The target was a bacterial stress responsive alpha-beta barrel protein, and the binder a helical miniprotein of 75 residues.

Target sequence: MKKLIATLLVSVSMIGPGYAAESVPARQILDNELREVGAATFTSPDYKPGLIRHIVLFRYKAGTTENQREEIRIRFMDLAKSATRNGKPYIVLIESGKQSSGEGVAGGFEEAFVVTFSSEGDRNYYVGAPVVKETRYFDPQHQKFKEFVGPYLADGGVLVFDFKVTDRARLGSIMRSK

Starting binder: SMPPEDVRDLSELPVEIARENEARLAALGPEESKERAKAARNASMGRTGLQVLRDRGYFDVLSPELRARAEELLK

Folding the sequences together gives this model.
Amino acid sequence: MKKLIATLLVSVSMIGPGYAAESVPARQILDNELREVGAATFTSPDYKPGLIRHIVLFRYKAGTTENQREEIRIRFMDLAKSATRNGKPYIVLIESGKQSSGEGVAGGFEEAFVVTFSSEGDRNYYVGAPVVKETRYFDPQHQKFKEFVGPYLADGGVLVFDFKVTDRARLGSIMRSK
Amino acid sequence: SMPPEDVRDLSELPVEIARENEARLAALGPEESKERAKAARNASMGRTGLQVLRDRGYFDVLSPELRARAEELLK
């Protein structure tokens, strides 16, 4: 006589906060590059020159005030000057803005920051962990900012998306009317 | 080396950010201290980004007009 095992699986297929499968191998690629070329090269300003966008989205804990949000914004934007390597700034631009899409698919993220680099090496130096673990090879000012902002972020309140610009459909800039 | 479009985008935004915020600073009165501080920070950030690009040799591939704007902002 066989036992009938009736297992009720109430599986809530929780899709994580906007997880995109196409970025799954990026960690392995970067770990391999670091191993192959060494940390000094992997984080150098001339390692893989290109237009790199580092996109960061924040969702804040309940009770975070507007004054606190403004301080976070000011400190993030100040990294454009205060983040240095060998005493020299290396970030080309930081842009920020508040979420304003009405589509209902922003995942509760409230504010975006886009950090622009001119090389993958600069991005690697800025980001540090988890790929670059040796403190002499990543930016201590960005690390200090992460420690400052961390207590204000909701659980799952950070989304990061990096890309090198490979395609452009629109020529011109914010100066198009010129 | 980067494509010319990428070099232009890297340079044009910092130029516009610096120029726009310098103009905003000039238009704001002394009583608008918060708005003035934001404009000053943004202008300074734009100039710092241009300094990064110049230090890396990217000014050599800019159009003469864009380079002249960038050099003026870095005086």

The site ran from a helix bearing the target's Ile74, Met77 and Lys81, across the hydrophobic strand residues Val92 and Leu93, to loops carrying Leu51 and Arg168. Complexes were modelled, and every binding outcome was predicted from them rather than measured. Each mutant of the binder was compared with the reference, the best design up to that point.

## Positions 13, 44 and 69

The first mutant had tryptophan in place of Leu13, glutamate in place of Ser44 and isoleucine in place of Arg69. Leu13 had touched the target's Leu93, Ser44 had hydrogen-bonded to its Lys81, and Arg69 had no lasting partner. The set was predicted to be tolerated. Trp13 additionally reached the target's Ile174, Glu44 formed a salt bridge with Lys81, and Ile69 grazed Met175, without net benefit.

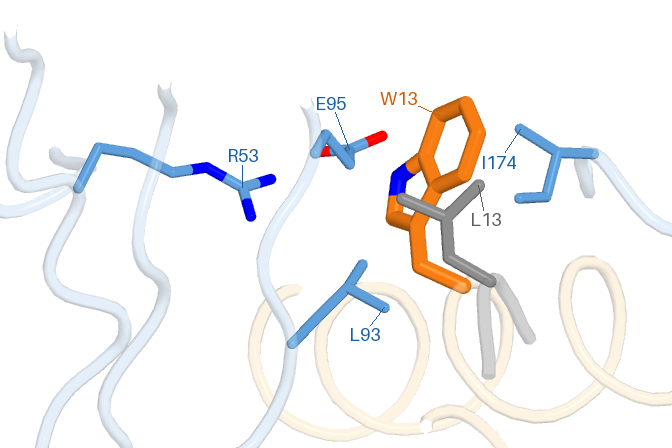
Tryptophan in place of Leu13 near the target's Leu93 and Ile174, with the old side chain gray, the new orange and target residues blue. These views use one predicted model apiece and draw its polar contacts as dashes; the discussion ignores those that don't recur across predictions.

## Position 45

Asparagine was tried in place of Met45, which lay in the second helix against the target's Met77, Ala80, Leu93 and Ile94. The mutant ranked about level. Asn45 kept Ala80 and hydrogen-bonded to the backbone of Met77, perhaps offsetting the lost hydrophobic packing.

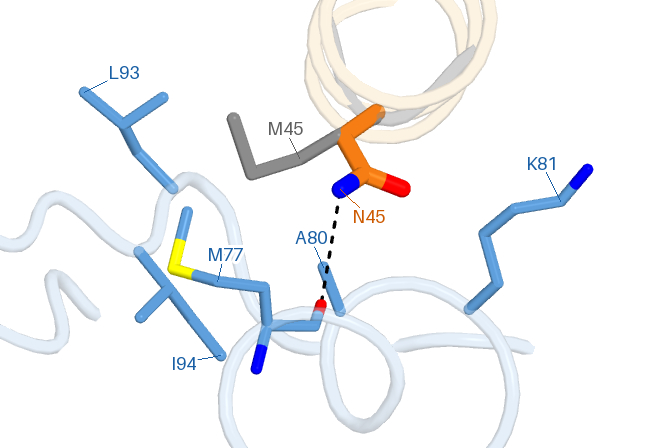
Asparagine in place of Met45, with the target's Met77, Ala80, Leu93 and Ile94.

## Positions 6, 12 and 53

Methionine stood in place of Asp6, arginine in place of Glu12 and serine in place of Leu53. On the target, Asp6 had touched Leu51 and paired with Arg168, Glu12 had hydrogen-bonded to Ser173, and Leu53 had covered Val92. The mutant was far less likely to bind, by the model. No reliable pose emerged, and no single replacement could be blamed.

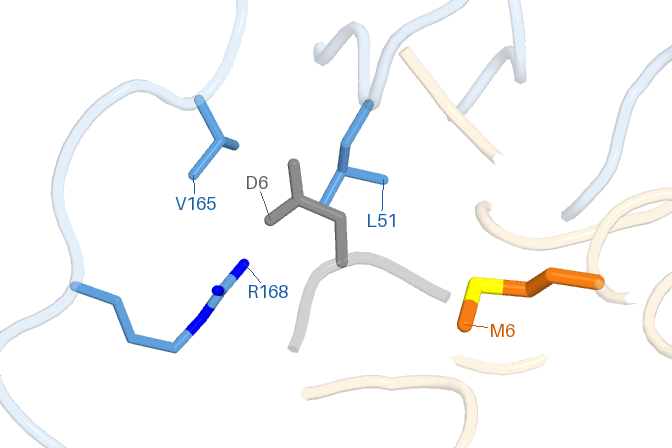
Methionine in place of Asp6, laid onto the reference pose near the target's Leu51 and Arg168.

## Position 31

Glycine went in place of Glu31, a loop residue without regular target contact. The modelled interface was essentially unchanged. Gly31 also stayed clear of the target.

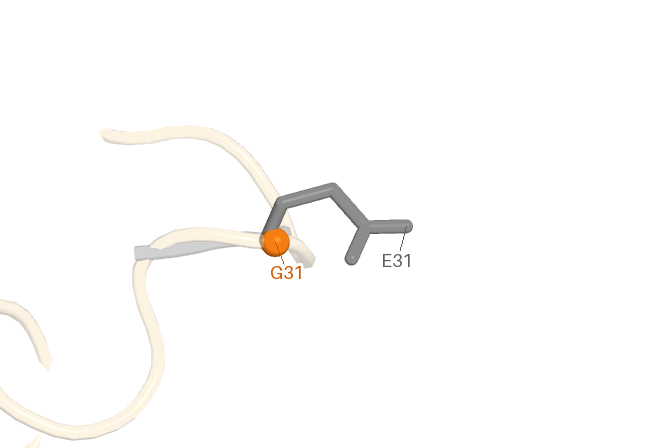
Glycine in place of Glu31, with no target residue close enough to draw.

## Position 2

Arginine was put in place of Met2, which rested on the target's Pro49 and Gly50. The modelled interface deteriorated. Arg2 found no steady partner, suggesting that this loop suited a nonpolar side chain better than a charged one.

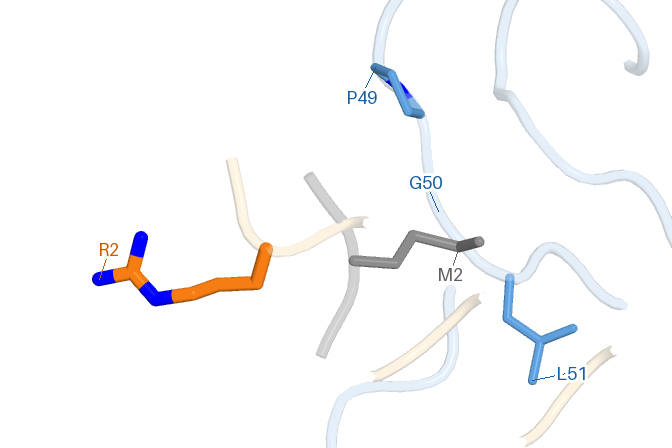
Arginine in place of Met2, with the target's Pro49, Gly50 and Leu51.

## Position 6

This mutant carried leucine in place of Asp6, the partner of the target's Leu51 and Arg168. It scored about even with the reference. Leu6 lay against Arg168, and the binder's Met2 gained the target's Ser118, so this salt bridge appeared dispensable.

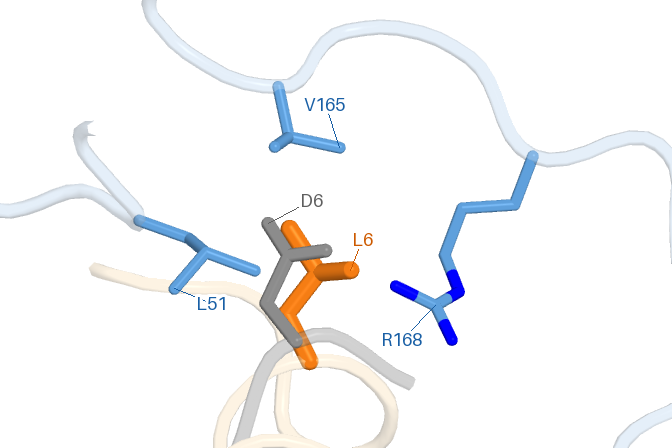
Leucine in place of Asp6, with the target's Leu51 and Arg168.

## Position 19

Asparagine was tested in place of Arg19, a first-helix residue with no consistent target contact. The replacement was predicted to be tolerated. Asn19 made none either, although the binder's Lys34 lost its salt bridge to the target's Glu70.

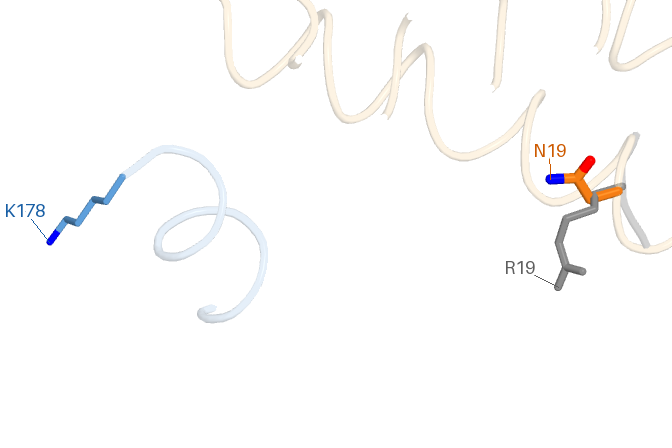
Arginine 19 replaced by asparagine, near the target's Lys178.

## Position 12

Arginine alone went in place of Glu12, which hydrogen-bonded to the target's Ser173. The ranking hardly moved. Arg12 lost that contact, implying that the bond mattered little and that this replacement alone did not explain the third mutant's decline.

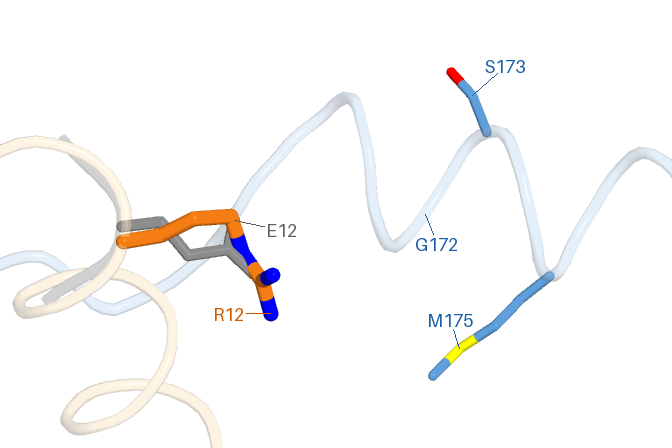
Arginine in place of Glu12, with the target's Ser173 and Met175.

## Positions 6, 41 and 69

Here asparagine stood in place of Asp6, phenylalanine in place of Arg41 and isoleucine in place of Arg69. Asp6 had engaged the target's Leu51 and Arg168, Arg41 had leaned on its Ile74, and Arg69 had been free. The combination was predicted to be severely damaging, and the model settled on no dependable pose. Earlier tolerance at positions 6 and 69 cast suspicion on Phe41, but it was never tested alone.

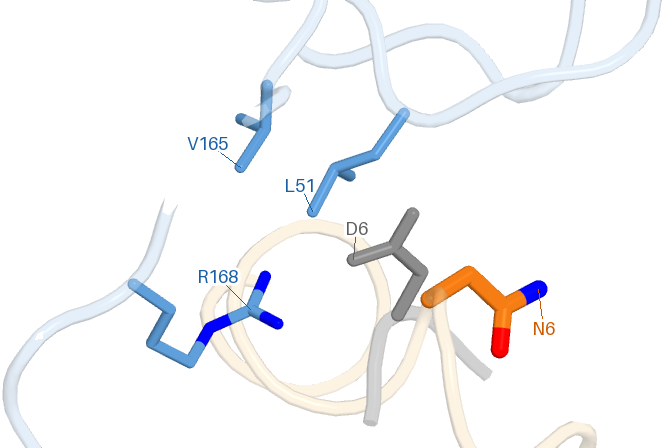
Asparagine in place of Asp6, laid onto the reference pose near the target's Leu51 and Arg168.

## Positions 5, 16 and 58

The replacements were lysine in place of Glu5, aspartate in place of Glu16 and isoleucine in place of Tyr58. On the target, Glu5 had paired with Arg168, Glu16 had touched Met175, and Tyr58 had brushed Pro49 and Ser118. The mutant scored far below the reference. The binder shifted, no new residue held a contact, and its Asp6 also lost the salt bridge to Arg168. Repulsion between Lys5 and that arginine may have contributed.

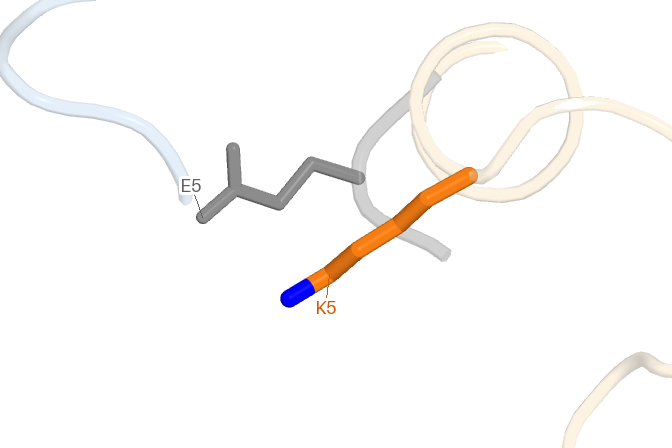
Lysine in place of Glu5, with the old binder laid onto the new pose and no target residue close enough to draw.

## Positions 10, 31 and 45

Isoleucine in place of Leu10 accompanied glycine in place of Glu31 and asparagine in place of Met45. Leu10 had touched the target's Leu51, Val92 and Ser118, Glu31 nothing, and Met45 the patch around its Met77. The modelled interface improved, and this mutant became the reference. Ile10 met the target's Leu51 and Thr116, Asn45 again bonded to the Met77 backbone, and the binder's Met2 extended to Leu51 and Ser118. Gly31 and Asn45 had each been neutral alone, so either Ile10 or the combination probably helped.

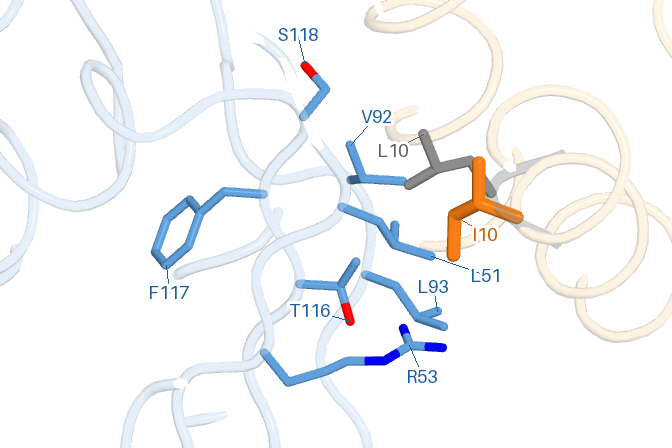
Isoleucine in place of Leu10, with the target's Leu51, Val92, Thr116 and Ser118.

## Positions 10, 12 and 53

Valine went in place of Ile10, leucine in place of Glu12 and methionine in place of Leu53. On the target, Ile10 had touched Leu51 and Thr116, Glu12 the stretch from Ser173 to Met175, and Leu53 Val92. The mutant ranked worse. Met53 kept Val92, but Val10 lost Thr116, Leu12 only skimmed Met175, and the binder's Asn45 lost its backbone hydrogen bond. These losses may have added up.

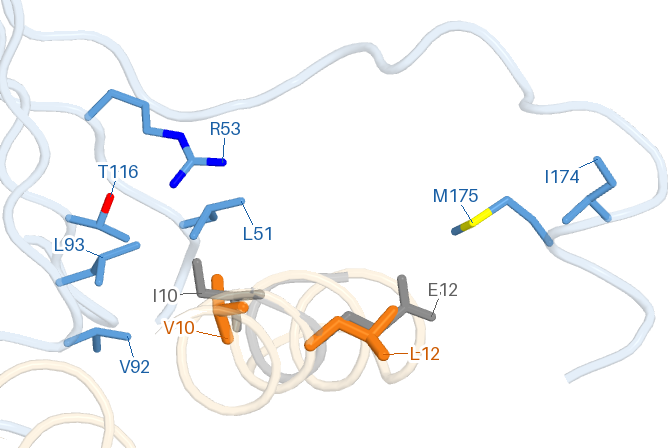
Valine in place of Ile10 and leucine in place of Glu12, with the target's Leu51, Thr116, Ile174 and Met175.

## Positions 2, 45 and 53

This mutant had phenylalanine in place of Met2 and methionine in place of both Asn45 and Leu53. Met2 had lain on the target's Pro49, Gly50, Leu51 and Ser118, Asn45 on its Met77 and Ala80, and Leu53 on its Val92. By the model, binding became much less likely. Yet Phe2 and Met53 kept the same partners and Met45 regained its original packing, so the contacts left the drop largely unexplained.

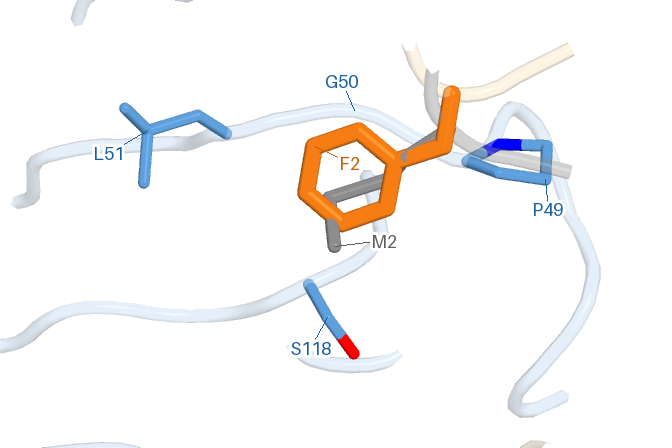
Phenylalanine in place of Met2, with the target's Pro49, Gly50, Leu51 and Ser118.

## Positions 10, 13 and 45

Leucine in place of Ile10 and methionine in place of Asn45 came with glutamate in place of Leu13. On the target, Ile10 had met Leu51 and Thr116, Asn45 Met77 and Ala80, and Leu13 Leu93 and Ile174. The mutant scored on a par with the reference, which was retained. Leu10 and Met45 recovered their starting contacts, while Glu13 held Leu93 despite nearing the target's like-charged Glu95. Neither Ile10 nor Asn45 therefore seemed essential.

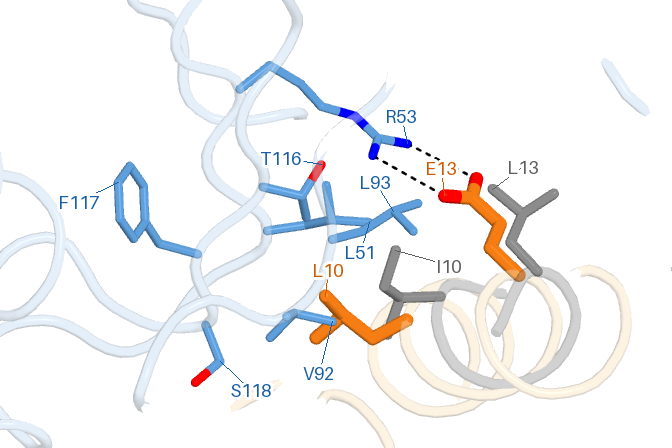
Leucine in place of Ile10 and glutamate in place of Leu13, with the target's Leu51, Val92 and Leu93.

## Position 14

Leucine was introduced in place of Pro14, a first-helix residue that only grazed the target's Val92. The replacement was predicted to be strongly advantageous, and the mutant became the reference. Leu14 packed against the target's Leu93, though the binder's Ile10 lost Thr116. Leucine probably covered the hydrophobic strand more fully, and may have steadied the helix by supplying the backbone amide hydrogen that proline lacks.

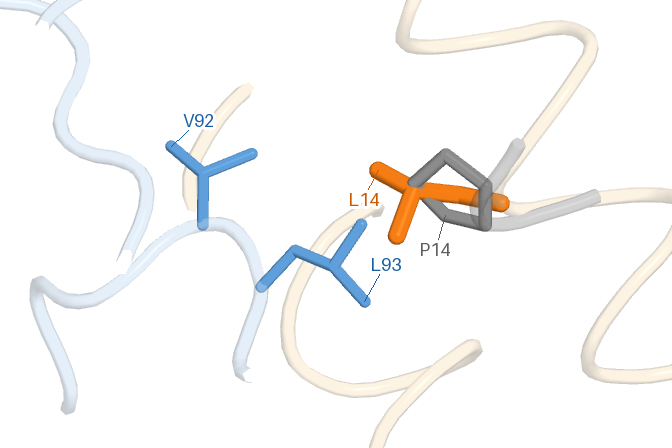
Leucine in place of Pro14, with the target's Val92 and Leu93.

## Position 33

Isoleucine went in place of Ser33, a second-helix residue with no stable target contact. The modelled interface held steady. Ile33 remained unengaged, and a new salt bridge from the binder's Glu5 to the target's Arg170 brought no evident gain.

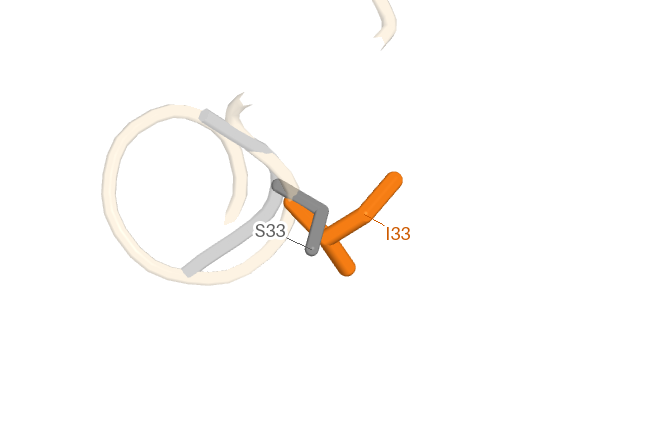
Isoleucine in place of Ser33, with no target residue close enough to draw.

## Positions 3, 55 and 66

Aspartate stood in place of Pro3, asparagine in place of Asp55 and valine in place of Leu66. Only Asp55 had reached the target, glancing off Lys88. The mutant ranked much the same. Asn55 kept that slight contact and the others made none, as befitted peripheral positions.

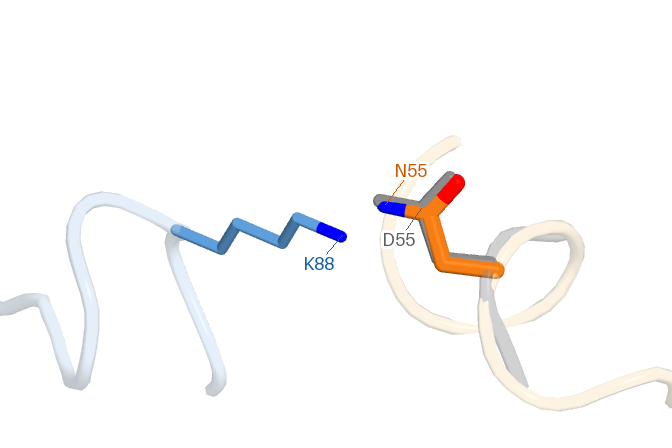
Asparagine in place of Asp55, beside the target's Lys88.

## What the predictions favored

The best design carried Ile10, Leu14, Gly31 and Asn45. It ranked far better than the start, with a confidently modelled interface.

Final binder: SMPPEDVRDISELLVEIARENEARLAALGPGESKERAKAARNASNGRTGLQVLRDRGYFDVLSPELRARAEELLK

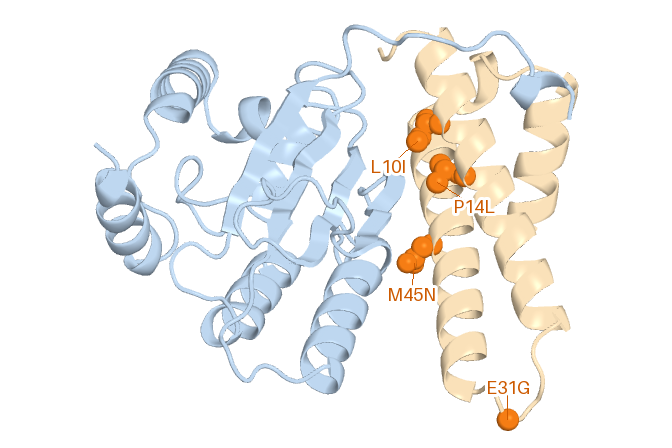
The final complex, with the target pale blue, the binder pale orange and the side chains that differ from the start as orange spheres.

The predictions favored aliphatic side chains over the target's hydrophobic surface: above all leucine rather than proline at binder position 14, joining Ile17 on the target's Leu93. Isoleucine or leucine at position 10 and methionine at position 2 suited the target's Leu51 region.

Along the binder's second helix, Arg41 met the target's Ile74, Thr48 and Val52 its Pro89, Ser44 its Lys81, and Arg56 its Ser118 and Asp122, though none was tested singly. Position 45 accepted methionine or asparagine. Binder Asp6 and Asp9 complemented the target's Arg168, although position 6 also took leucine.

The predictions disfavored arginine at position 2. More tentatively, since these changes came only in combinations, they argued against lysine at 5, phenylalanine at 2 or 41, and replacing Leu53.